# Side-chain changes in an antibody Fv against Acidianus Cas2

Target, the CRISPR-associated endoribonuclease Cas2 from Acidianus (residues unprefixed): MIYVVVYDITDNLVRGRVADFLRSKGLKRIQYSVFSGELSSSQLKDVESGLWMITRRKKKLDLGERLSILIFPLTNNQFDQRIFIGLGKENGGEGEEILW

Starting Fv (heavy chain H:, light chain L:, each numbered sequentially): VH: QVQLTESGPGLVAPSQSLSITCTVSGFSLTDYVVHWVRQPPGKGLEWLVVIDSDGDTDYNSALKSRLSISKDNSKSQVFLKMNSLQTDDTAMYYCARDFGMDYWGQGTTLTVSS VL: DIELTQSPATLSVTPGDSVSLSCRASQSIAQLLHWYQQKSHESPRLLIKYADVLQSGIPSRFSGSGSGTDFTLSINSVETEDFGMYFCQQSASDTYTFGGGTKLEIK

In silico complex, binder last:
Amino acid sequence: MIYVVVYDITDNLVRGRVADFLRSKGLKRIQYSVFSGELSSSQLKDVESGLWMITRRKKKLDLGERLSILIFPLTNNQFDQRIFIGLGKENGGEGEEILW
Amino acid sequence: QVQLTESGPGLVAPSQSLSITCTVSGFSLTDYVVHWVRQPPGKGLEWLVVIDSDGDTDYNSALKSRLSISKDNSKSQVFLKMNSLQTDDTAMYYCARDFGMDYWGQGTTLTVSS
Amino acid sequence: DIELTQSPATLSVTPGDSVSLSCRASQSIAQLLHWYQQKSHESPRLLIKYADVLQSGIPSRFSGSGSGTDFTLSINSVETEDFGMYFCQQSASDTYTFGGGTKLEIK
Repeated sequence: MIYVVVYDITDNLVRGRVADFLRSKGLKRIQYSVFSGELSSSQLKDVESGLWMITRRKKKLDLGERLSILIFPLTNNQFDQRIFIGLGKENGGEGEEILW
Repeated sequence: QVQLTESGPGLVAPSQSLSITCTVSGFSLTDYVVHWVRQPPGKGLEWLVVIDSDGDTDYNSALKSRLSISKDNSKSQVFLKMNSLQTDDTAMYYCARDFGMDYWGQGTTLTVSS
Repeated sequence: DIELTQSPATLSVTPGDSVSLSCRASQSIAQLLHWYQQKSHESPRLLIKYADVLQSGIPSRFSGSGSGTDFTLSINSVETEDFGMYFCQQSASDTYTFGGGTKLEIK
């Protein structure tokens, strides 16, 4: 199953850890704060547990801080039917550094 | 090419203070965390402290009262200070980068001896 | 603090043997565990990130597994260059602790 992970995290350290973890687990960045990729049921549980552990230190938010992660399950067919609207390549190419 | 290089005094008397510097190149201290880790002769690795991209810090709980870390982003330098040195602080001191420590310096030896 | 216990403390093997090194955490750390190799007179080298992600430039005979509290580093067909110290390290808490290490030595 394909999973799309969408996060909104203001803390730079937590955001960096989330992104590094998702990339290391084989997910590809498709937008600045969006990763997608195929995971088995056991791999999904490992990703969920890791993300929970990375974020659990933050018990409350200061004013203006955000911390959220959403994970959406899709079939391969549903993911392939996605509509891209924009300039250039959809996911910036493999191995490119995202400087946003 | 990512590099980290430690520099320090080599030999220090007991009760004195340690000051060591990690100079980095090939990356910005505004983008990565840096750790200090030590290794006594013939022993394992002991994590000491981290400073993150924003300057926030976390310390080894047993050593917290004797440690301080700071950095100068414009000079690409991270500074470790340790007070009240004892002979069992004799070790190799490393700086290392990132969440899994993907790059390490070569280390600098500290000997605490009369 | 999260304690990491590595076992065995020393593992003596003949080149060509396959081995497994253990790291156990005092509480769940999910997969936020990393493995390092340290050869004599060298700095540590990152082998495995997040329990099972082999790092670039590390031979494919190395692999990692585990989640929660029990983790394993496996070396399939040990080579003479693999002898040295192996450390695990966690990044699940704010104290980034290391295990005590396992020495891999020639029998």

All structures and binding effects described here came from computation rather than measurement.

## Light-chain loops and CDR-H3 around R17 and D20

Round 1 combined L:Y50I in CDR-L2 with L:S93F in CDR-L3. The tyrosine had hydrogen-bonded to D20, packed against D20, F21 and S24, and made a backbone hydrogen bond with K25; the serine had grazed R57. The variant's predicted affinity came out far behind that of the starting design, which remained the baseline. No reliable binding geometry emerged, so contacts could not explain the drop.

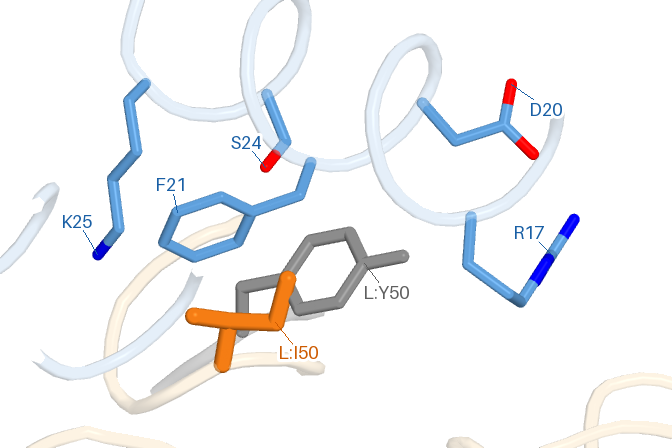
L:Y50I near D20, F21, S24 and K25, with the old side chain gray, the new one orange and target residues blue. Only one of the repeated predictions is pictured each time, with dashes for its possible hydrogen bonds; the description keeps to bonds found in a majority of the models.

Round 2 paired H:F99L in CDR-H3 with L:S91D in CDR-L3. The phenylalanine had covered L13, G16, R17 and D20, and the serine had a backbone hydrogen bond with R17. This binder was expected to bind more avidly and became the baseline. L:D91 added a salt bridge with R17, probably outweighing the leucine's narrower packing, on R17 alone, and a lost salt bridge between H:D58 and R57.

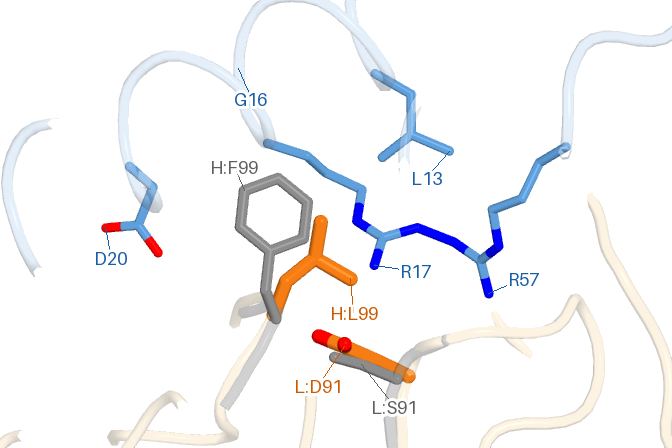
H:F99L and L:S91D with L13, G16, R17, D20 and R57.

Round 3 introduced H:Y32N in CDR-H1, the reversion H:L99F, and L:Y96W in CDR-L3. H:Y32 had lacked stable contacts, H:L99 had rested on R17, and L:Y96 had hydrogen-bonded to R57. The set was predicted to be beneficial for binding and was carried forward. H:F99 again spanned L13, G16, R17 and D20, L:W96 lay against R57, and H:N32 stayed unengaged. Broader aromatic packing plausibly helped, although no change was isolated.

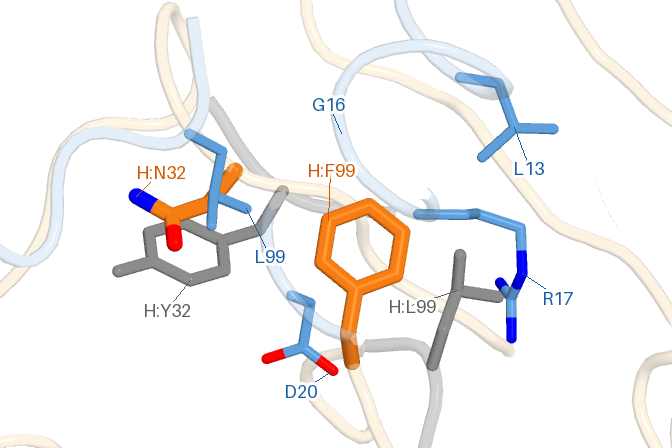
H:L99F and H:Y32N with L13, G16, R17 and D20.

In round 4, the binder was changed by H:F99D and L:W96Y, replacing the rings on the L13–D20 stretch and on R57. What followed was a predicted impairment, and the baseline stood. L:Y96 regained its hydrogen bond to R57, but H:D99 sat close to D20, suggesting that charge repulsion had replaced useful packing.

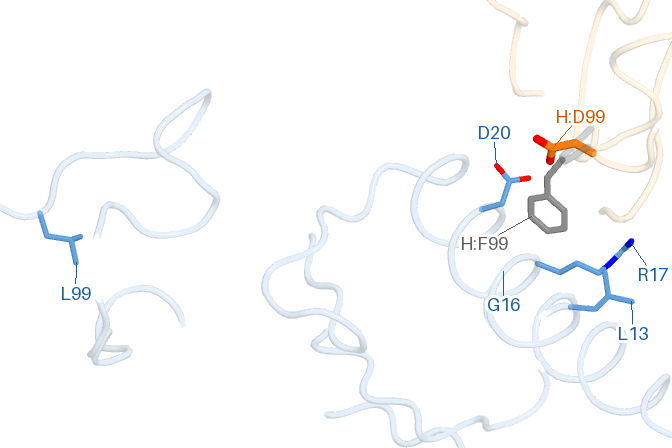
H:F99D beside L13, G16, R17 and D20.

Round 5 tested L:S28A in CDR-L1 with L:Y50R and L:D91E. The old residues had, respectively, brushed M53, occupied the D20–K25 patch and paired with R17. The modelled binder seemed likely to bind far less avidly and was set aside. L:A28 remained peripheral, L:R50 formed a salt bridge with D20, and L:E91 kept the one with R17. These contacts did not explain so large a loss, although L:A30 lost its packing on M53 and L:V53 on K25.

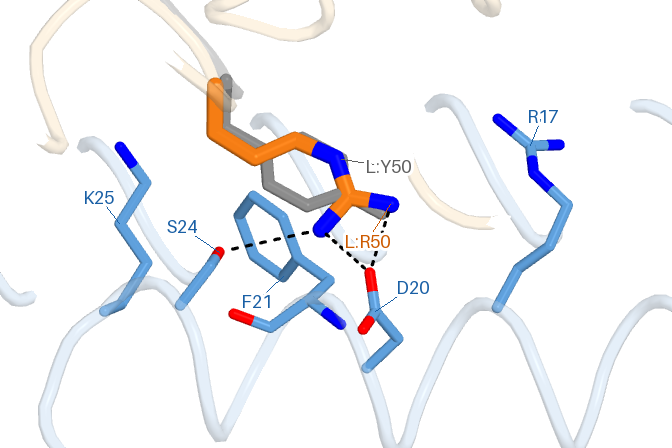
L:Y50R among R17, D20, F21, S24 and K25.

## CDR-H2 near N12, with CDR-L2 and CDR-L3

Round 6 made H:S53I and H:D54Q in CDR-H2, where the serine had skimmed N12 and the aspartate had packed against it and hydrogen-bonded to it. The computed affinity came out about even with the baseline, which was retained. H:I53 packed against N12 while H:Q54 scarcely reached it, so one contact may have compensated for the other.

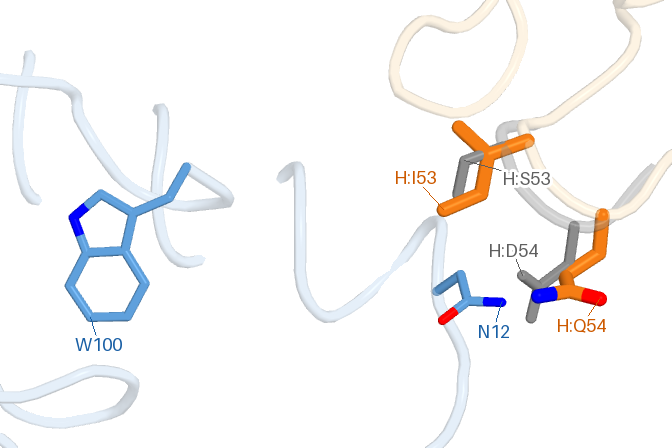
H:S53I and H:D54Q with the target's N12 and W100.

Round 7 joined H:D54G, removing that same N12 partner, to L:D94N in CDR-L3, where the aspartate had only grazed R57 and K59. The binder was expected to bind more avidly, and both changes entered the baseline. H:G54 hardly touched N12, but L:N94 hydrogen-bonded to R17. Nearby, L:A92 packed against M53, and L:S93 traded its backbone hydrogen bond with R57 for one with the M53 backbone. A better-seated CDR-L3 was a plausible cause, though the glycine may also have contributed.

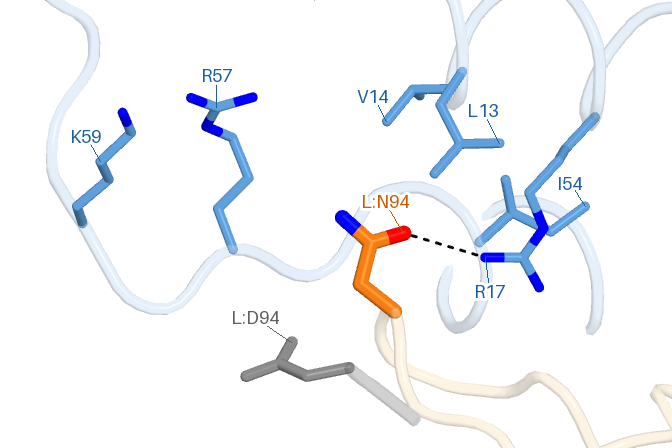
L:D94N with R17, I54, R57 and K59.

Round 8 comprised H:G54L, L:Y50F and L:S93R. The glycine had bordered N12, the tyrosine had hydrogen-bonded to D20, and the serine's backbone had bonded to that of M53. Together they were predicted to be strongly detrimental and were dropped. H:L54 remained marginal, and L:F50 kept its packing but lost the D20 hydrogen bond. L:R93 retained its backbone bond and packed against M53 and the similarly charged R56. The missing hydroxyl, repulsion from R56, or both could have been responsible.

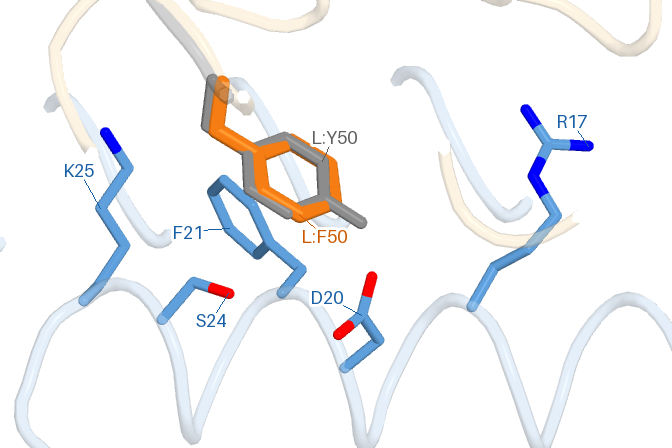
L:Y50F beside D20, F21, S24 and K25.

## Light-chain aspartates facing K25 and R17

In round 9, the binder was changed by L:D52G in CDR-L2 and L:D91V, replacing the salt-bridge partners of K25 and R17. A large computed impairment followed, and neither change was kept. L:G52 made no lasting contact, and L:V91 held R17 only through a backbone hydrogen bond. Leaving these basic residues without their counter-charges was the likely cost.

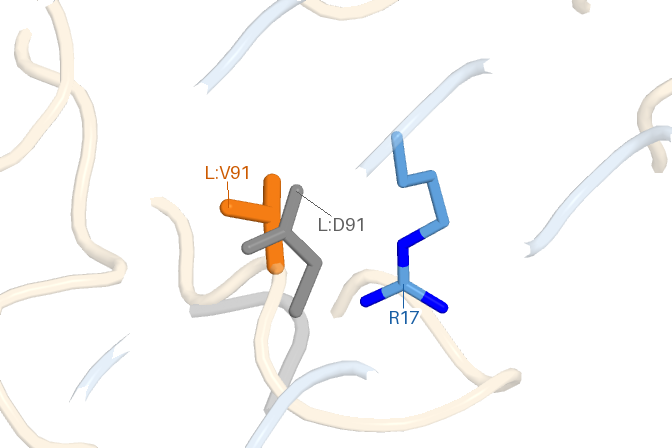
L:D91V next to R17.

Round 10 combined L:D91A, again at the R17 salt bridge, with L:W96Y, whose tryptophan now lay against L13. By prediction, the binder was likely to bind far less avidly, so the baseline held. L:A91 kept only the backbone hydrogen bond, and L:Y96 left L13 and just reached R17. As with valine, the missing salt bridge was a reasonable suspect, though the smaller ring may have added to the loss.

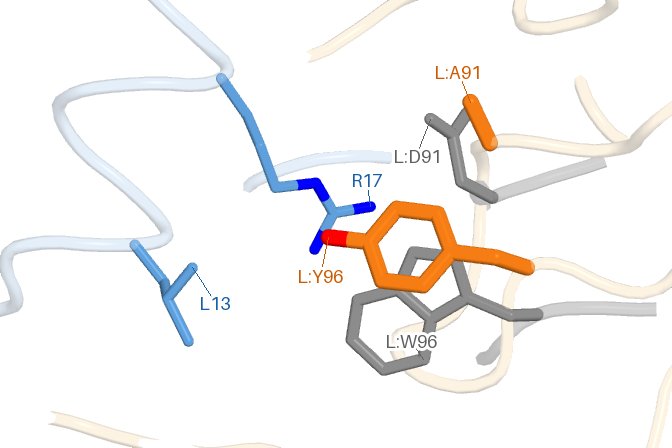
L:D91A and L:W96Y with L13 and R17.

## The M53 patch and the heavy-chain loops

Round 11 tested H:S53R and L:S28G, at serines that had lightly touched N12 and M53, respectively. The predicted affinity came out roughly level with the baseline, which stayed in place. H:R53 packed against N12 but approached the positive R15, effects that may have cancelled, while L:G28 remained at the margin of M53.

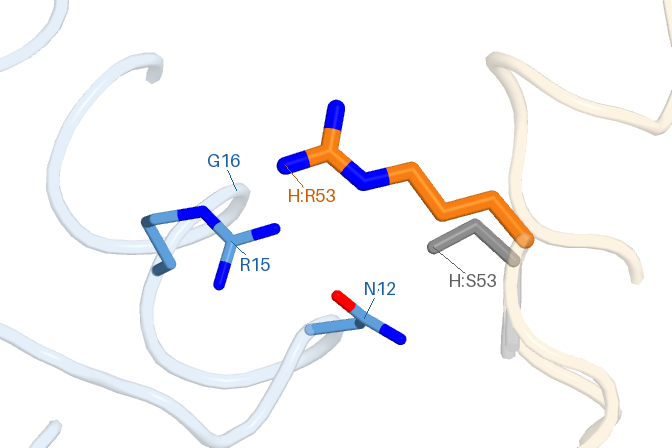
H:S53R near N12, R15 and G16.

Round 12 paired H:G54A, at the edge of N12, with L:L32Y in CDR-L1, where leucine had nestled among F21, M53 and I54. This binder was expected to bind much less avidly and was discarded. It could not be placed confidently on the target, so its contacts were unknown. The larger, more polar tyrosine may have fitted that hydrophobic patch poorly.

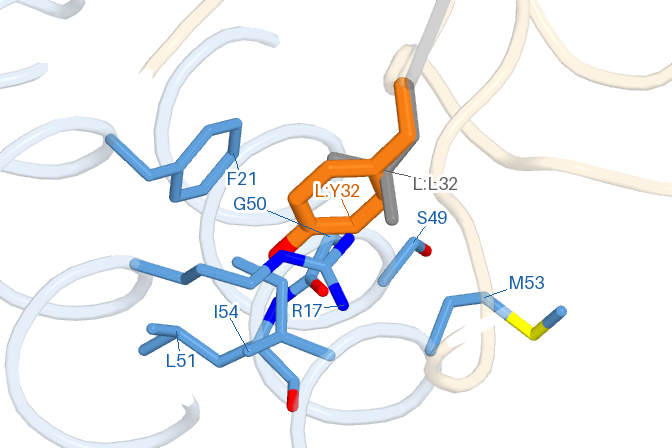
L:L32Y, overlaid on the baseline pose, with F21, G50, M53 and I54.

Round 13 revisited H:S53I alongside L:S93D; the serines had provided a glancing N12 contact and the backbone bond with M53. The pair was predicted to be about neutral for binding and was not adopted. H:I53 packed against the target's N12 and W100, L:D93 made a backbone hydrogen bond with R57 instead, and H:D98 gained a salt bridge with R17. Losses, including the backbone bond between L:D91 and R17, may have offset these gains.

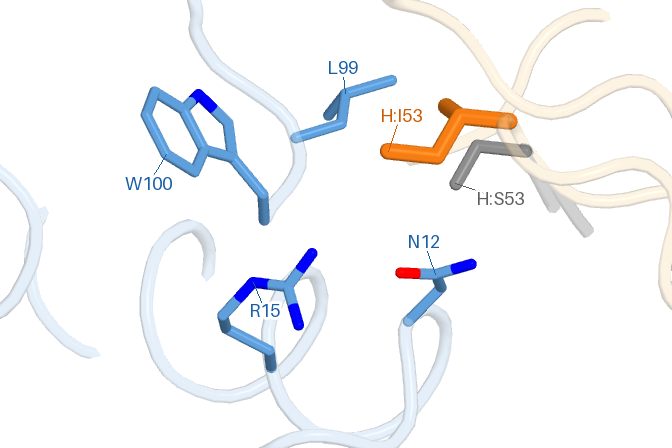
H:S53I with the target's N12, R15 and W100.

In round 14, the binder was changed by H:F99D, L:L32G and L:D52N. The old side chains had, in turn, covered G16, R17 and D20, packed against F21, M53 and I54, and paired with K25. The predicted consequence was severe impairment, and the baseline was unchanged. No dependable pose was obtained, but removing two hydrophobic contacts and a salt-bridge partner together probably left too little to anchor the Fv.

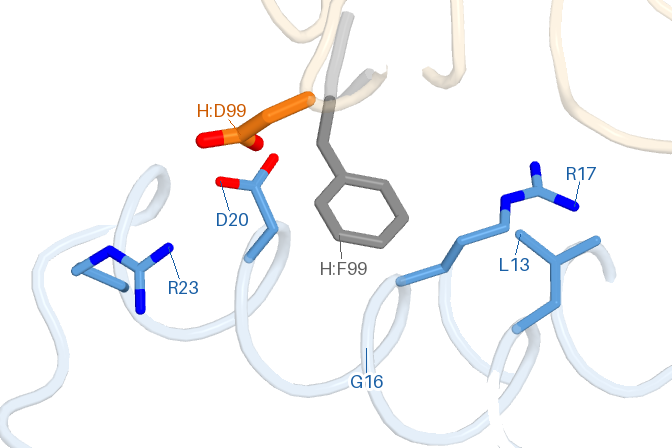
H:F99D, overlaid on the baseline pose, with G16, R17, D20 and R23.

Round 15 made H:D98S in CDR-H3 and L:A30V in CDR-L1. The aspartate had brushed L13, and the alanine had rested against S49 and M53. The modelled binder seemed likely to bind less avidly and was not retained. H:S98 made no stable contact and L:V30 kept the alanine's partners, while L:S93 lost its backbone bond with M53. Extra bulk beside M53 or the loss of negative charge in CDR-H3 might have been the cause.

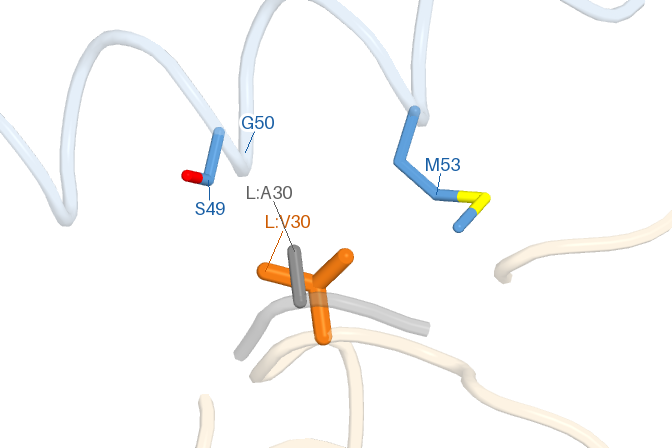
L:A30V beside S49, G50 and M53.

## The whole interface

The best design arose in round 7 and was predicted to bind far better than the starting Fv. It carried H:Y32N, H:D54G, L:S91D, L:D94N and L:Y96W.

Its sequence: VH: QVQLTESGPGLVAPSQSLSITCTVSGFSLTDNVVHWVRQPPGKGLEWLVVIDSGGDTDYNSALKSRLSISKDNSKSQVFLKMNSLQTDDTAMYYCARDFGMDYWGQGTTLTVSS VL: DIELTQSPATLSVTPGDSVSLSCRASQSIAQLLHWYQQKSHESPRLLIKYADVLQSGIPSRFSGSGSGTDFTLSINSVETEDFGMYFCQQDASNTWTFGGGTKLEIK

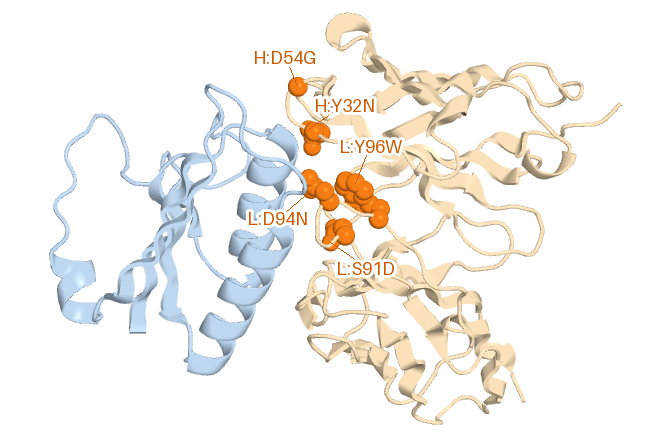
The final complex, with the target pale blue, the binder pale orange and side chains differing from the start as orange spheres.

Because changes were always made in groups, preferences at single positions remained inferences. The predictions favored acidic partners for the target's basic residues, L:D91 for R17 and L:D52 for K25, with L:N94 also hydrogen-bonding to R17. They favored tyrosine at L:50, offering a ring to F21 and S24 and a hydroxyl to D20. Nonpolar packing was best supplied by L:L32 against F21, M53 and I54, the small L:A30 beside it, H:F99 over G16, R17 and D20, and L:W96 on L13. Near N12, H:53 tolerated varied side chains, and H:54 needed none.

The predictions disfavored combinations that replaced L:Y50 or L:L32, put an acid at H:99 next to D20, or substituted L:D52 or L:D91, the latter even with glutamate.